# Side-chain changes in a minibinder against a PepSY domain-containing protein

A mostly greasy stretch of helix gives a binder plenty of surface to cover but few polar groups to aim at. The site here, on a PepSY domain-containing protein from Lentilactobacillus, is such a stretch: leucine, alanine, methionine and phenylalanine, interspersed with hydroxyl groups and with a lysine near each end. The problem is to fit that long, narrow surface while leaving polar groups access to water or a partner.

Target sequence: MQVKSLLYSLSLTAISMALFVAKKTGDAKKQEELMESLEDRLINKVKPTINDNELTFIGSWFEQKANDGKHVFHFGLDYKDSNSQSLIHEYYADKSGTITDHNVIMN

Starting binder: NPRPPTRRQQIIELAAKLVKEFIDTLIELRKIVNNGDDDEDSQKEISYLLSKAISYQSTISSLIFLLQ

A model of the two together, with the target as the first chain:
Amino acid sequence: MQVKSLLYSLSLTAISMALFVAKKTGDAKKQEELMESLEDRLINKVKPTINDNELTFIGSWFEQKANDGKHVFHFGLDYKDSNSQSLIHEYYADKSGTITDHNVIMN
Amino acid sequence: NPRPPTRRQQIIELAAKLVKEFIDTLIELRKIVNNGDDDEDSQKEISYLLSKAISYQSTISSLIFLLQ
């Protein structure tokens, strides 16, 4: 029967597509987990070095730069002082996770 | 905090969703075909599900091509 033959063919194709997509999903998830782990490690590495009772931690941000690998990661810790003035510790890191630049930005 | 998905991640996520729907469509189609009814209502449902399945295959193929 033509329908049963086509159904069989579509089913084989679906299995092949499912396997391909499952592999791509796993690869993407692994990459995402590695990136989140690195983000956490870099933030946790620098946050304790900011020891000031007058600062209130507001949050952190993290981005990966598309460049030559010197400044691969760009991230920061945002604070407010007792006068509600913004203070930002800004960092750059290379692909190995070594801090290459550190700036303090006051607004 | 979750990052916004990249274009590639969006394509993978959509492909995964569509593959699940494709398989679900084929499971439903197989049930009707295996039932063996040859009436007009069964033939209409088979034609509908077959067209749906072919559309899923076409769309998923395009997404997979983008992931090459």

The 68-residue binder lays two helices along the site. Its first helix runs from target Lys24 and Thr25 down to Lys4, and its second returns from target Val3 to Phe20. In the binder's opening loop, Arg3 touches target Met35 and forms a salt bridge with Glu39.

Structures and outcomes alike come from a prediction model, so they are plausible guesses and not measurements. Each mutant is compared with the reference, the best design up to that point.

## R30H and V33D

Binder Arg30 and Val33, both in the first helix, rest on target Leu7, and Val33 also touches Lys4. Predicted affinity holds level, and the starting design remains the reference.

His30 keeps the Leu7 contact, while Asp33 gives it up and forms a salt bridge with Lys4. The ion pair may offset the lost packing, though the two changes cannot be separated. Binder Arg3 also leaves target Met35.

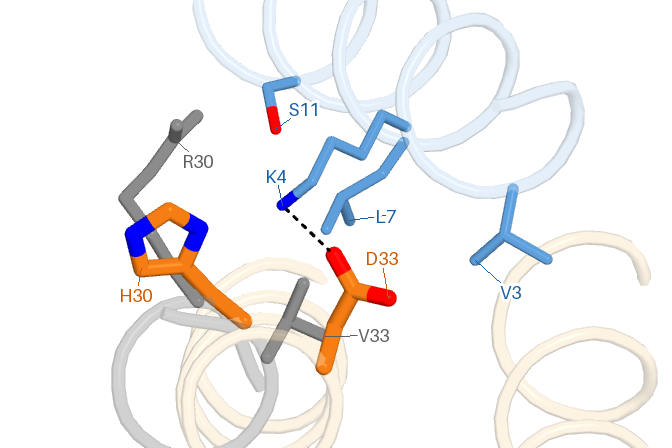
V33D and R30H near target Val3, Lys4, Leu7 and Ser11, with old side chains in gray, new ones in orange and target residues in blue. These views use one predicted model apiece and draw its polar contacts as dashes; some don't hold up in repeat predictions, and the text doesn't count them.

## R8M and A16G

In the first helix, binder Arg8 sits close to the like charge of target Lys24, and Ala16 grazes target Val21. The pair is predicted to be harmless, with no gain to carry forward.

Met8 finds no steady partner, Gly16 still grazes Val21, and binder Arg3 again loses target Met35. Either the apparent repulsion costs little, or relieving it is balanced by glycine's poor helix propensity.

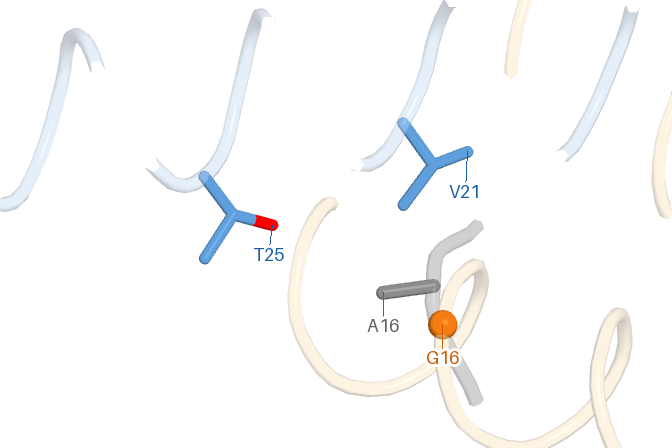
A16G beside target Val21 and Thr25.

## L50E

Binder Leu50, in the second helix, lies against target Leu6. With glutamate there, predicted binding is neither stronger nor weaker, so the reference stands.

Glu50 still meets Leu6, plausibly using its methylene groups while the carboxylate stays in water. The contact between binder Arg3 and target Met35 is absent.

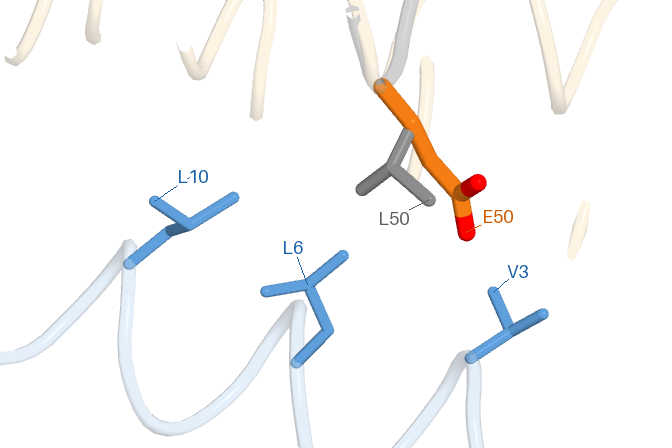
L50E with target Val3, Leu6 and Leu10.

## K44R

Binder Lys44 belongs to the second helix and has no lasting contact with the target. The mutant matches the reference in silico and is set aside.

Arg44 keeps the charge and likewise touches no target residue. Even this remote change drops binder Arg3 from target Met35, which suggests that the loop contact is marginal.

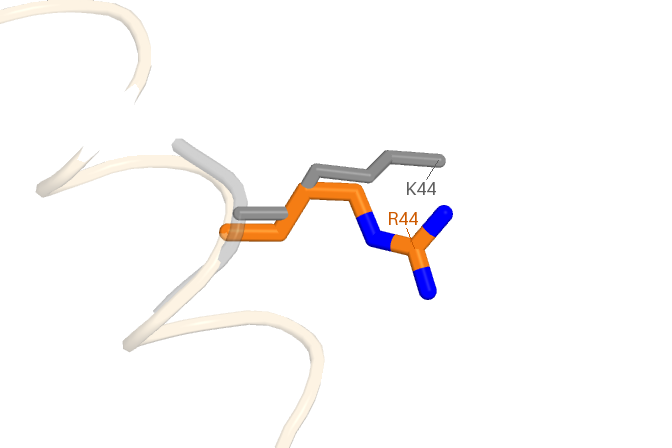
K44R, with no target residue close enough to draw.

## V33I

Binder Val33, which covers target Lys4 and Leu7, gains a carbon. Predicted affinity stays about where it was, and valine is retained.

Ile33 trades Leu7 for target Val3 and keeps Lys4, while binder Arg3 loses target Met35. The extra bulk seems to shift the packing without improving it.

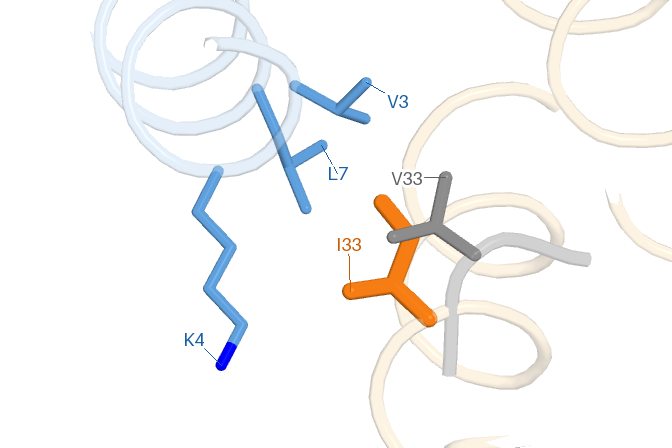
V33I among target Val3, Lys4 and Leu7.

## Q57H

From the middle of the second helix, binder Gln57 touches target Thr13. Histidine is predicted to be harmless but no help, and is not adopted.

The ring reaches target Leu10 and Met17 as well as Thr13. Touching more of the target is apparently not enough here.

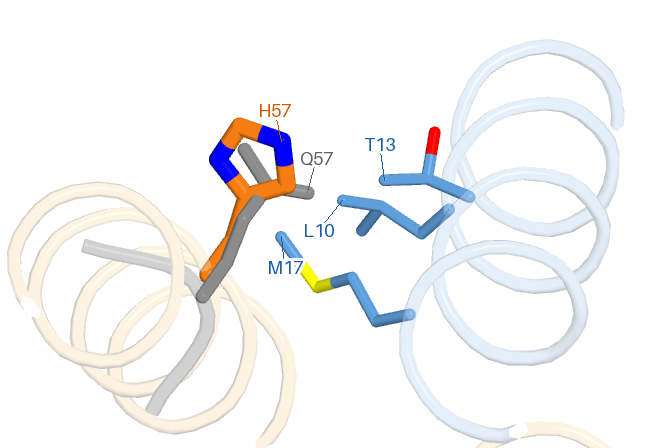
Q57H facing target Leu10, Thr13 and Met17.

## F22Y

Binder Phe22 sits midway along the first helix, against target Leu10, Ala14 and Met17. Adding a hydroxyl leaves predicted binding much the same, and the reference is unchanged.

Tyr22 stays on Ala14 and Met17 and hydrogen-bonds to the Leu10 backbone. Binder Gln57 gains a hydrogen bond to target Thr13, and Arg3 leaves target Met35. The new bonds may only repay the cost of taking polar groups out of water.

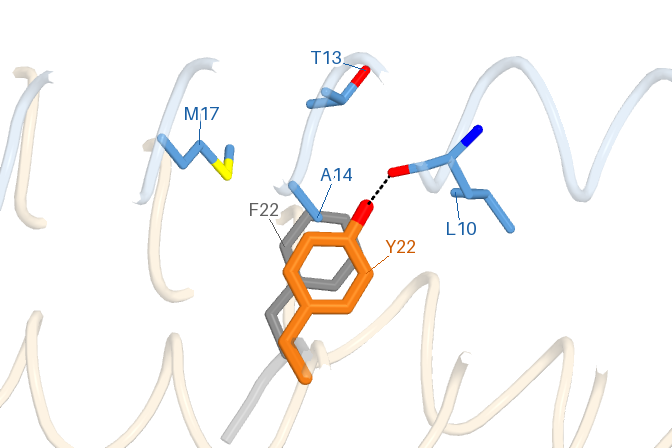
F22Y with target Leu10, Thr13, Ala14 and Met17.

## I60V

Binder Ile60, in the second helix, presses on target Met17. The shorter side chain performs on a par with it in silico, so isoleucine stays.

Val60 still reaches Met17, and binder Ile64 picks up target Val21. A small local adjustment probably absorbs the missing carbon.

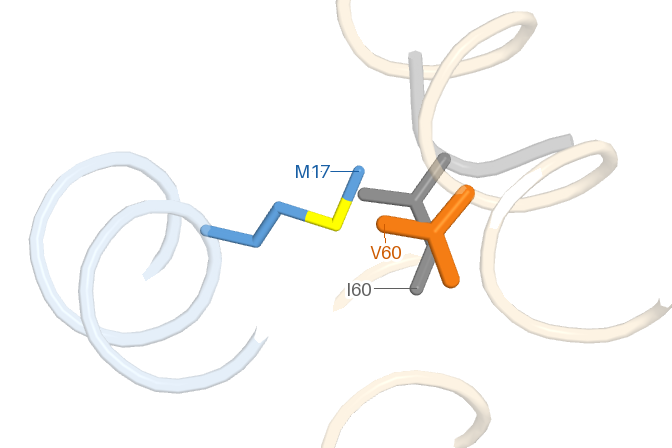
I60V against target Met17.

## R8K and I64V

Binder Arg8 is near target Lys24, and Ile64, late in the second helix, spans target Met17 and Phe20. There is no appreciable shift in predicted affinity, and neither change is kept.

Lys8 remains near the like charge, and Val64 holds only Phe20. Binder Gln68 joins it there and the Leu67 backbone hydrogen-bonds to target Lys24, perhaps making up for the lost Met17 contact. Binder Arg3 comes off target Met35.

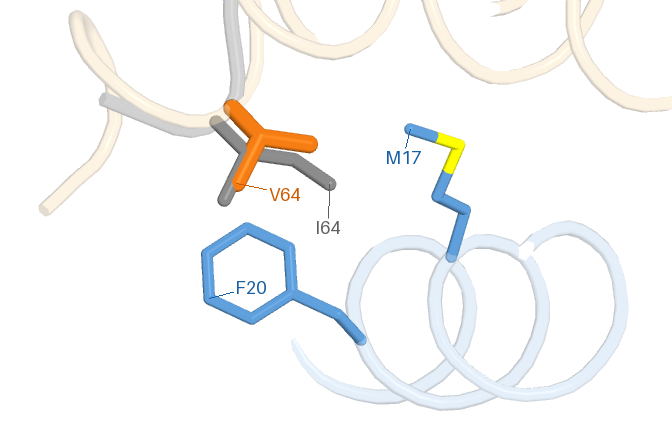
I64V beside target Met17 and Phe20.

## L26F

Binder Leu26, in the first helix, fits against target Leu7 and Leu10. With phenylalanine in its place, predicted affinity falls, and the change is dropped.

Phe26 keeps Leu7 but meets target Ser11 instead of Leu10, while binder Phe22 picks up target Thr13. The rigid ring may be unable to settle against both leucines as an aliphatic chain can.

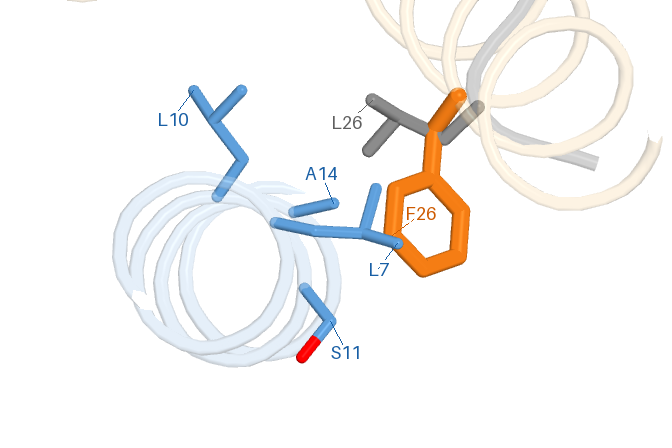
L26F with target Leu7, Leu10, Ser11 and Ala14.

## F22M and I64F

Binder Phe22 covers target Leu10, Ala14 and Met17, and Ile64 covers Met17 and Phe20. Together the changes are predicted to be neutral, leaving the reference in place.

Met22 retains only Ala14, whereas Phe64 adds target Val21. Binder Ile54 and Gln57 now meet target Leu10 and Met17, respectively. Binder Arg3, Ala15 and Leu67 lose target Met35, Val21 and Phe20, in that order. The packing appears to be redistributed with no net benefit.

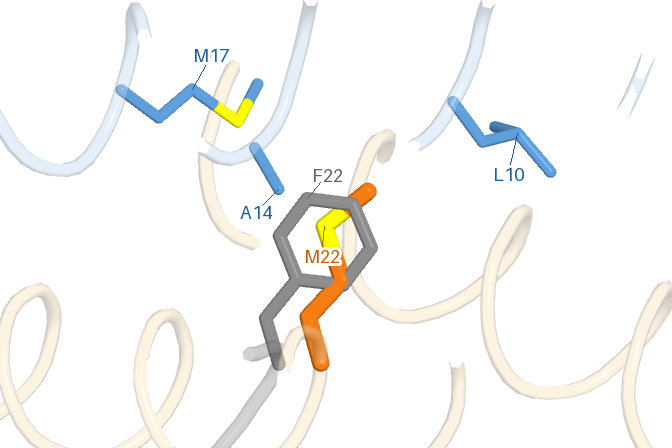
F22M near target Leu10, Ala14 and Met17.

## R30Q and Q57R

Binder Arg30 lies on target Leu7, and Gln57 on target Thr13. The mutant outperforms the reference in silico and replaces it, so both changes carry forward.

Gln30 keeps Leu7, Arg57 extends over Leu10 as well as Thr13, and binder Arg3 loses target Met35. Arginine's long stem may cover nonpolar surface while its tip stays solvated, and removing a positive charge at 30 may suit the nearby target Lys4. However, His57 also reached Leu10 and the His30 mutant also lacked that arginine, both without predicted gain. Neither change can take the credit alone.

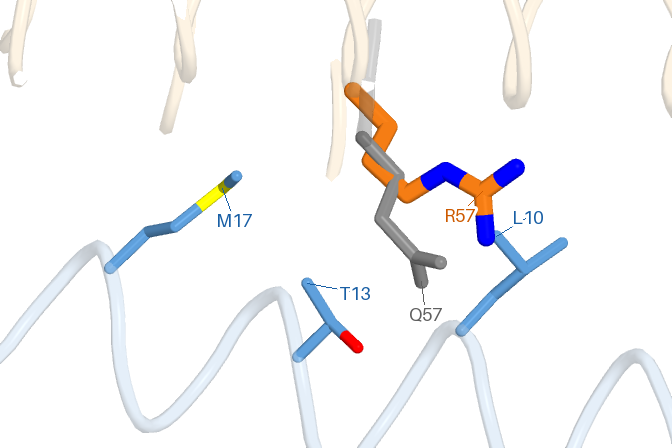
Q57R with target Leu10, Thr13 and Met17.

## I23L and L26M

In the first helix, binder Ile23 only brushes target Ala14 and Ala18, while Leu26 sits on Leu7 and Leu10. Predicted binding is comparable to that of the new reference, which stays.

Leu23 settles on target Ala14 and Ile15. Met26 adds Ser11 and, unlike Phe26, keeps both leucines, presumably because it is flexible. Losses elsewhere may cancel any benefit: binder Ile12 leaves target Thr25, Ala15 leaves Val21, and Val33 leaves Lys4.

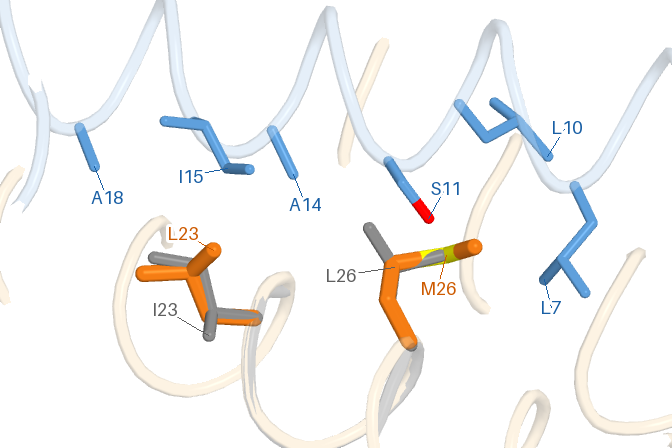
L26M and I23L near target Leu7, Leu10, Ser11, Ala14, Ile15 and Ala18, with the old binder overlaid on the new pose.

## P2K

Binder Pro2, in the opening loop, makes no persistent target contact. Lysine leaves predicted affinity essentially unmoved and is not kept.

Lys2 finds no steady partner either, despite acidic target residues in the vicinity. A loose chain end may be too mobile to hold a salt bridge.

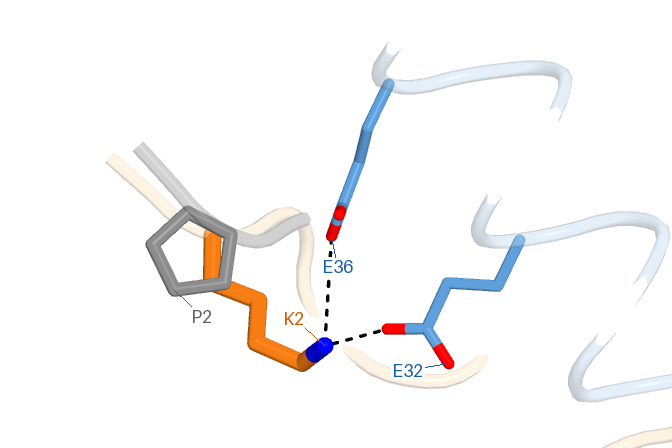
P2K and target Glu32 and Glu36, with the old binder superimposed on the new pose.

## R8K and S61T

Binder Arg8 neighbors target Lys24, and Ser61, in the second helix, skims target Met17. These changes prove harmless in the prediction, but do not displace the reference.

Lys8 has no regular target contact this time, and Thr61 still only skims Met17. Both are conservative changes at the edge of the interface, which probably explains the indifference.

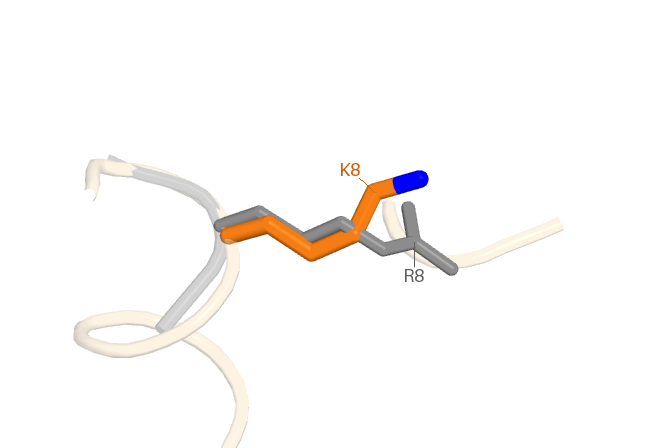
R8K, with the old binder placed on the new pose and no target residue near enough to draw.

## I27K

Binder Ile27, in the first helix, has no stable contact with the target. Predicted affinity rises with lysine, and this mutant becomes the reference, carrying I27K alongside R30Q and Q57R.

Lys27 has no steady target partner either, and binder Ile12 and Ala15 lose target Thr25 and Val21, respectively. The contacts do not explain the gain. One possibility is that replacing an unused hydrophobic side chain with a water-loving, helix-friendly one favors the binder's fold.

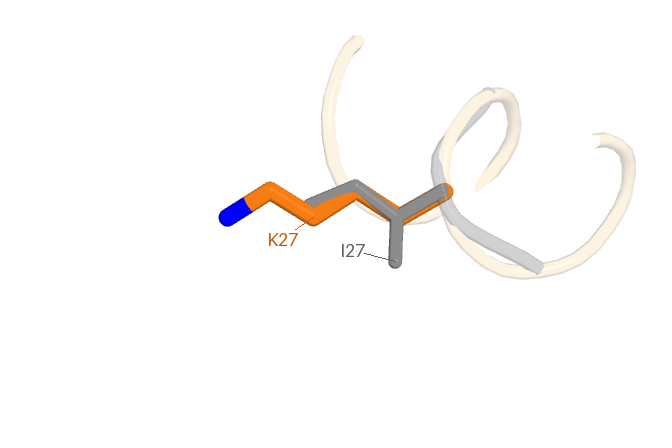
I27K, with the old binder overlaid on the new pose and no target residue within drawing range.

## I12L and L67Q

Binder Ile12, early in the first helix, leans on target Lys24, and Leu67, at the end of the second, lies on target Phe20. Predicted binding is far weaker, and both changes are discarded.

Leu12 keeps Lys24 and adds target Thr25, but Gln67 no longer holds on to the target. Losing nonpolar cover over Phe20 is the likelier cause, though neither change is tested alone. The F22M and I64F mutant lost the same contact without penalty, perhaps because it had a larger side chain at 64 on Phe20.

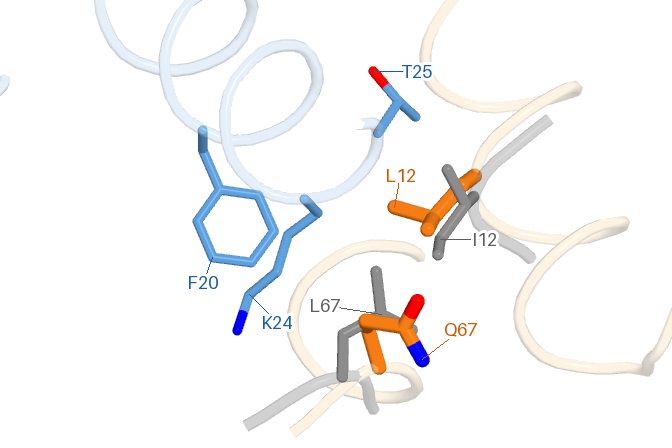
I12L and L67Q around target Phe20, Lys24 and Thr25.

## R8E

Binder Arg8 still sits near the positive charge of target Lys24, and this change reverses its sign. The mutant underperforms in silico, so arginine remains.

Glu8 makes only glancing contact with Lys24 and forms no salt bridge, while binder Leu50 gains target Val3. The contacts give no clear reason for the decline. Since mutants with methionine or lysine here held level, the cost may lie in introducing an acid more than in losing arginine.

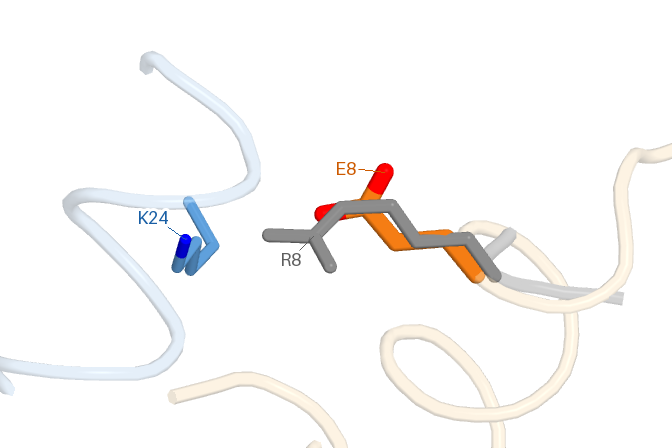
R8E near target Lys24.

## L29A

Binder Leu29, in the first helix, rests against target Leu7. Trimming it to alanine is predicted to be harmless, and the reference is retained.

Ala29 scarcely reaches Leu7. Binder Leu26, Gln30 and Val33 also surround that residue, which probably makes Leu29 dispensable.

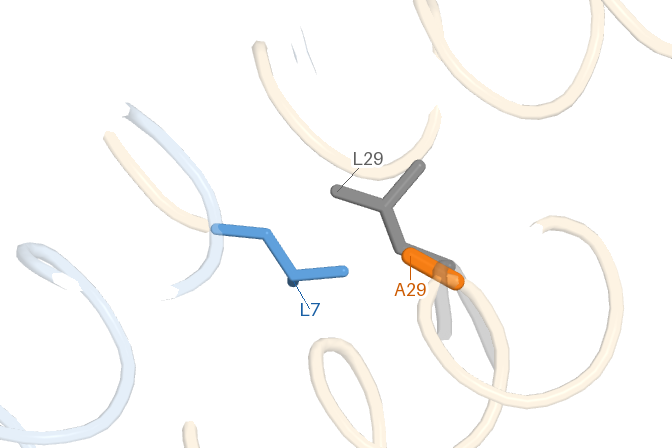
L29A beside target Leu7.

## The final design and the target's preferences

The best design carries I27K, R30Q and Q57R. It far outperforms the starting binder in silico, and its interface is predicted with confidence.

Final binder: NPRPPTRRQQIIELAAKLVKEFIDTLKELQKIVNNGDDDEDSQKEISYLLSKAISYRSTISSLIFLLQ

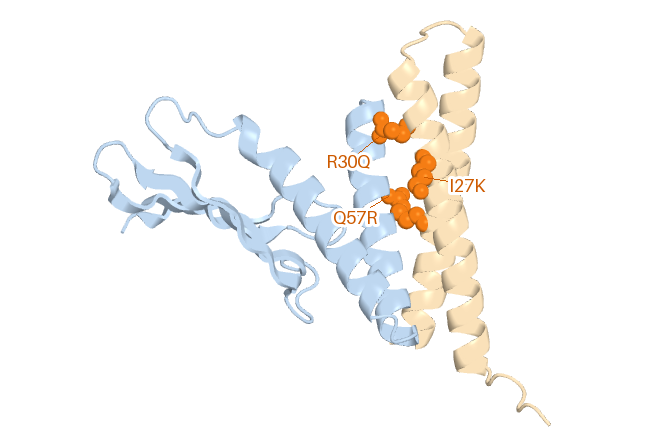
The whole final complex, with the target in pale blue, the binder in pale orange and the side chains that differ from the start as orange spheres.

The predictions favor continuous, mostly nonpolar cover along the target helix. At one end, binder Ile46 and Leu50 meet target Val3 and Leu6, while Leu26, Leu29, Gln30 and Val33 surround target Leu7. In the middle, binder Leu26, Ile54 and Arg57 cover target Leu10, and Val19, Phe22, Ile60 and Ile64 gather around target Met17. At the other end, binder Ile64 and Leu67 cover target Phe20, and Ile12 rests on target Lys24.

Binder position 26 appears to need an aliphatic or flexible side chain that reaches both target leucines. Positions 22, 60 and 64 accept several largely hydrophobic shapes, and 29, 33 and 50 tolerate smaller or charged side chains in the mutants tried. The favored polar choices are glutamine at 30 together with arginine at 57, and lysine at 27, off the interface.

The predictions argue against phenylalanine at 26, glutamate at 8, and the combination of leucine at 12 with glutamine at 67, so keeping 67 hydrophobic is the cautious choice. Added salt bridges and hydrogen bonds bring no predicted gain in these mutants, and a side chain that touches more of the target does not reliably make a better design.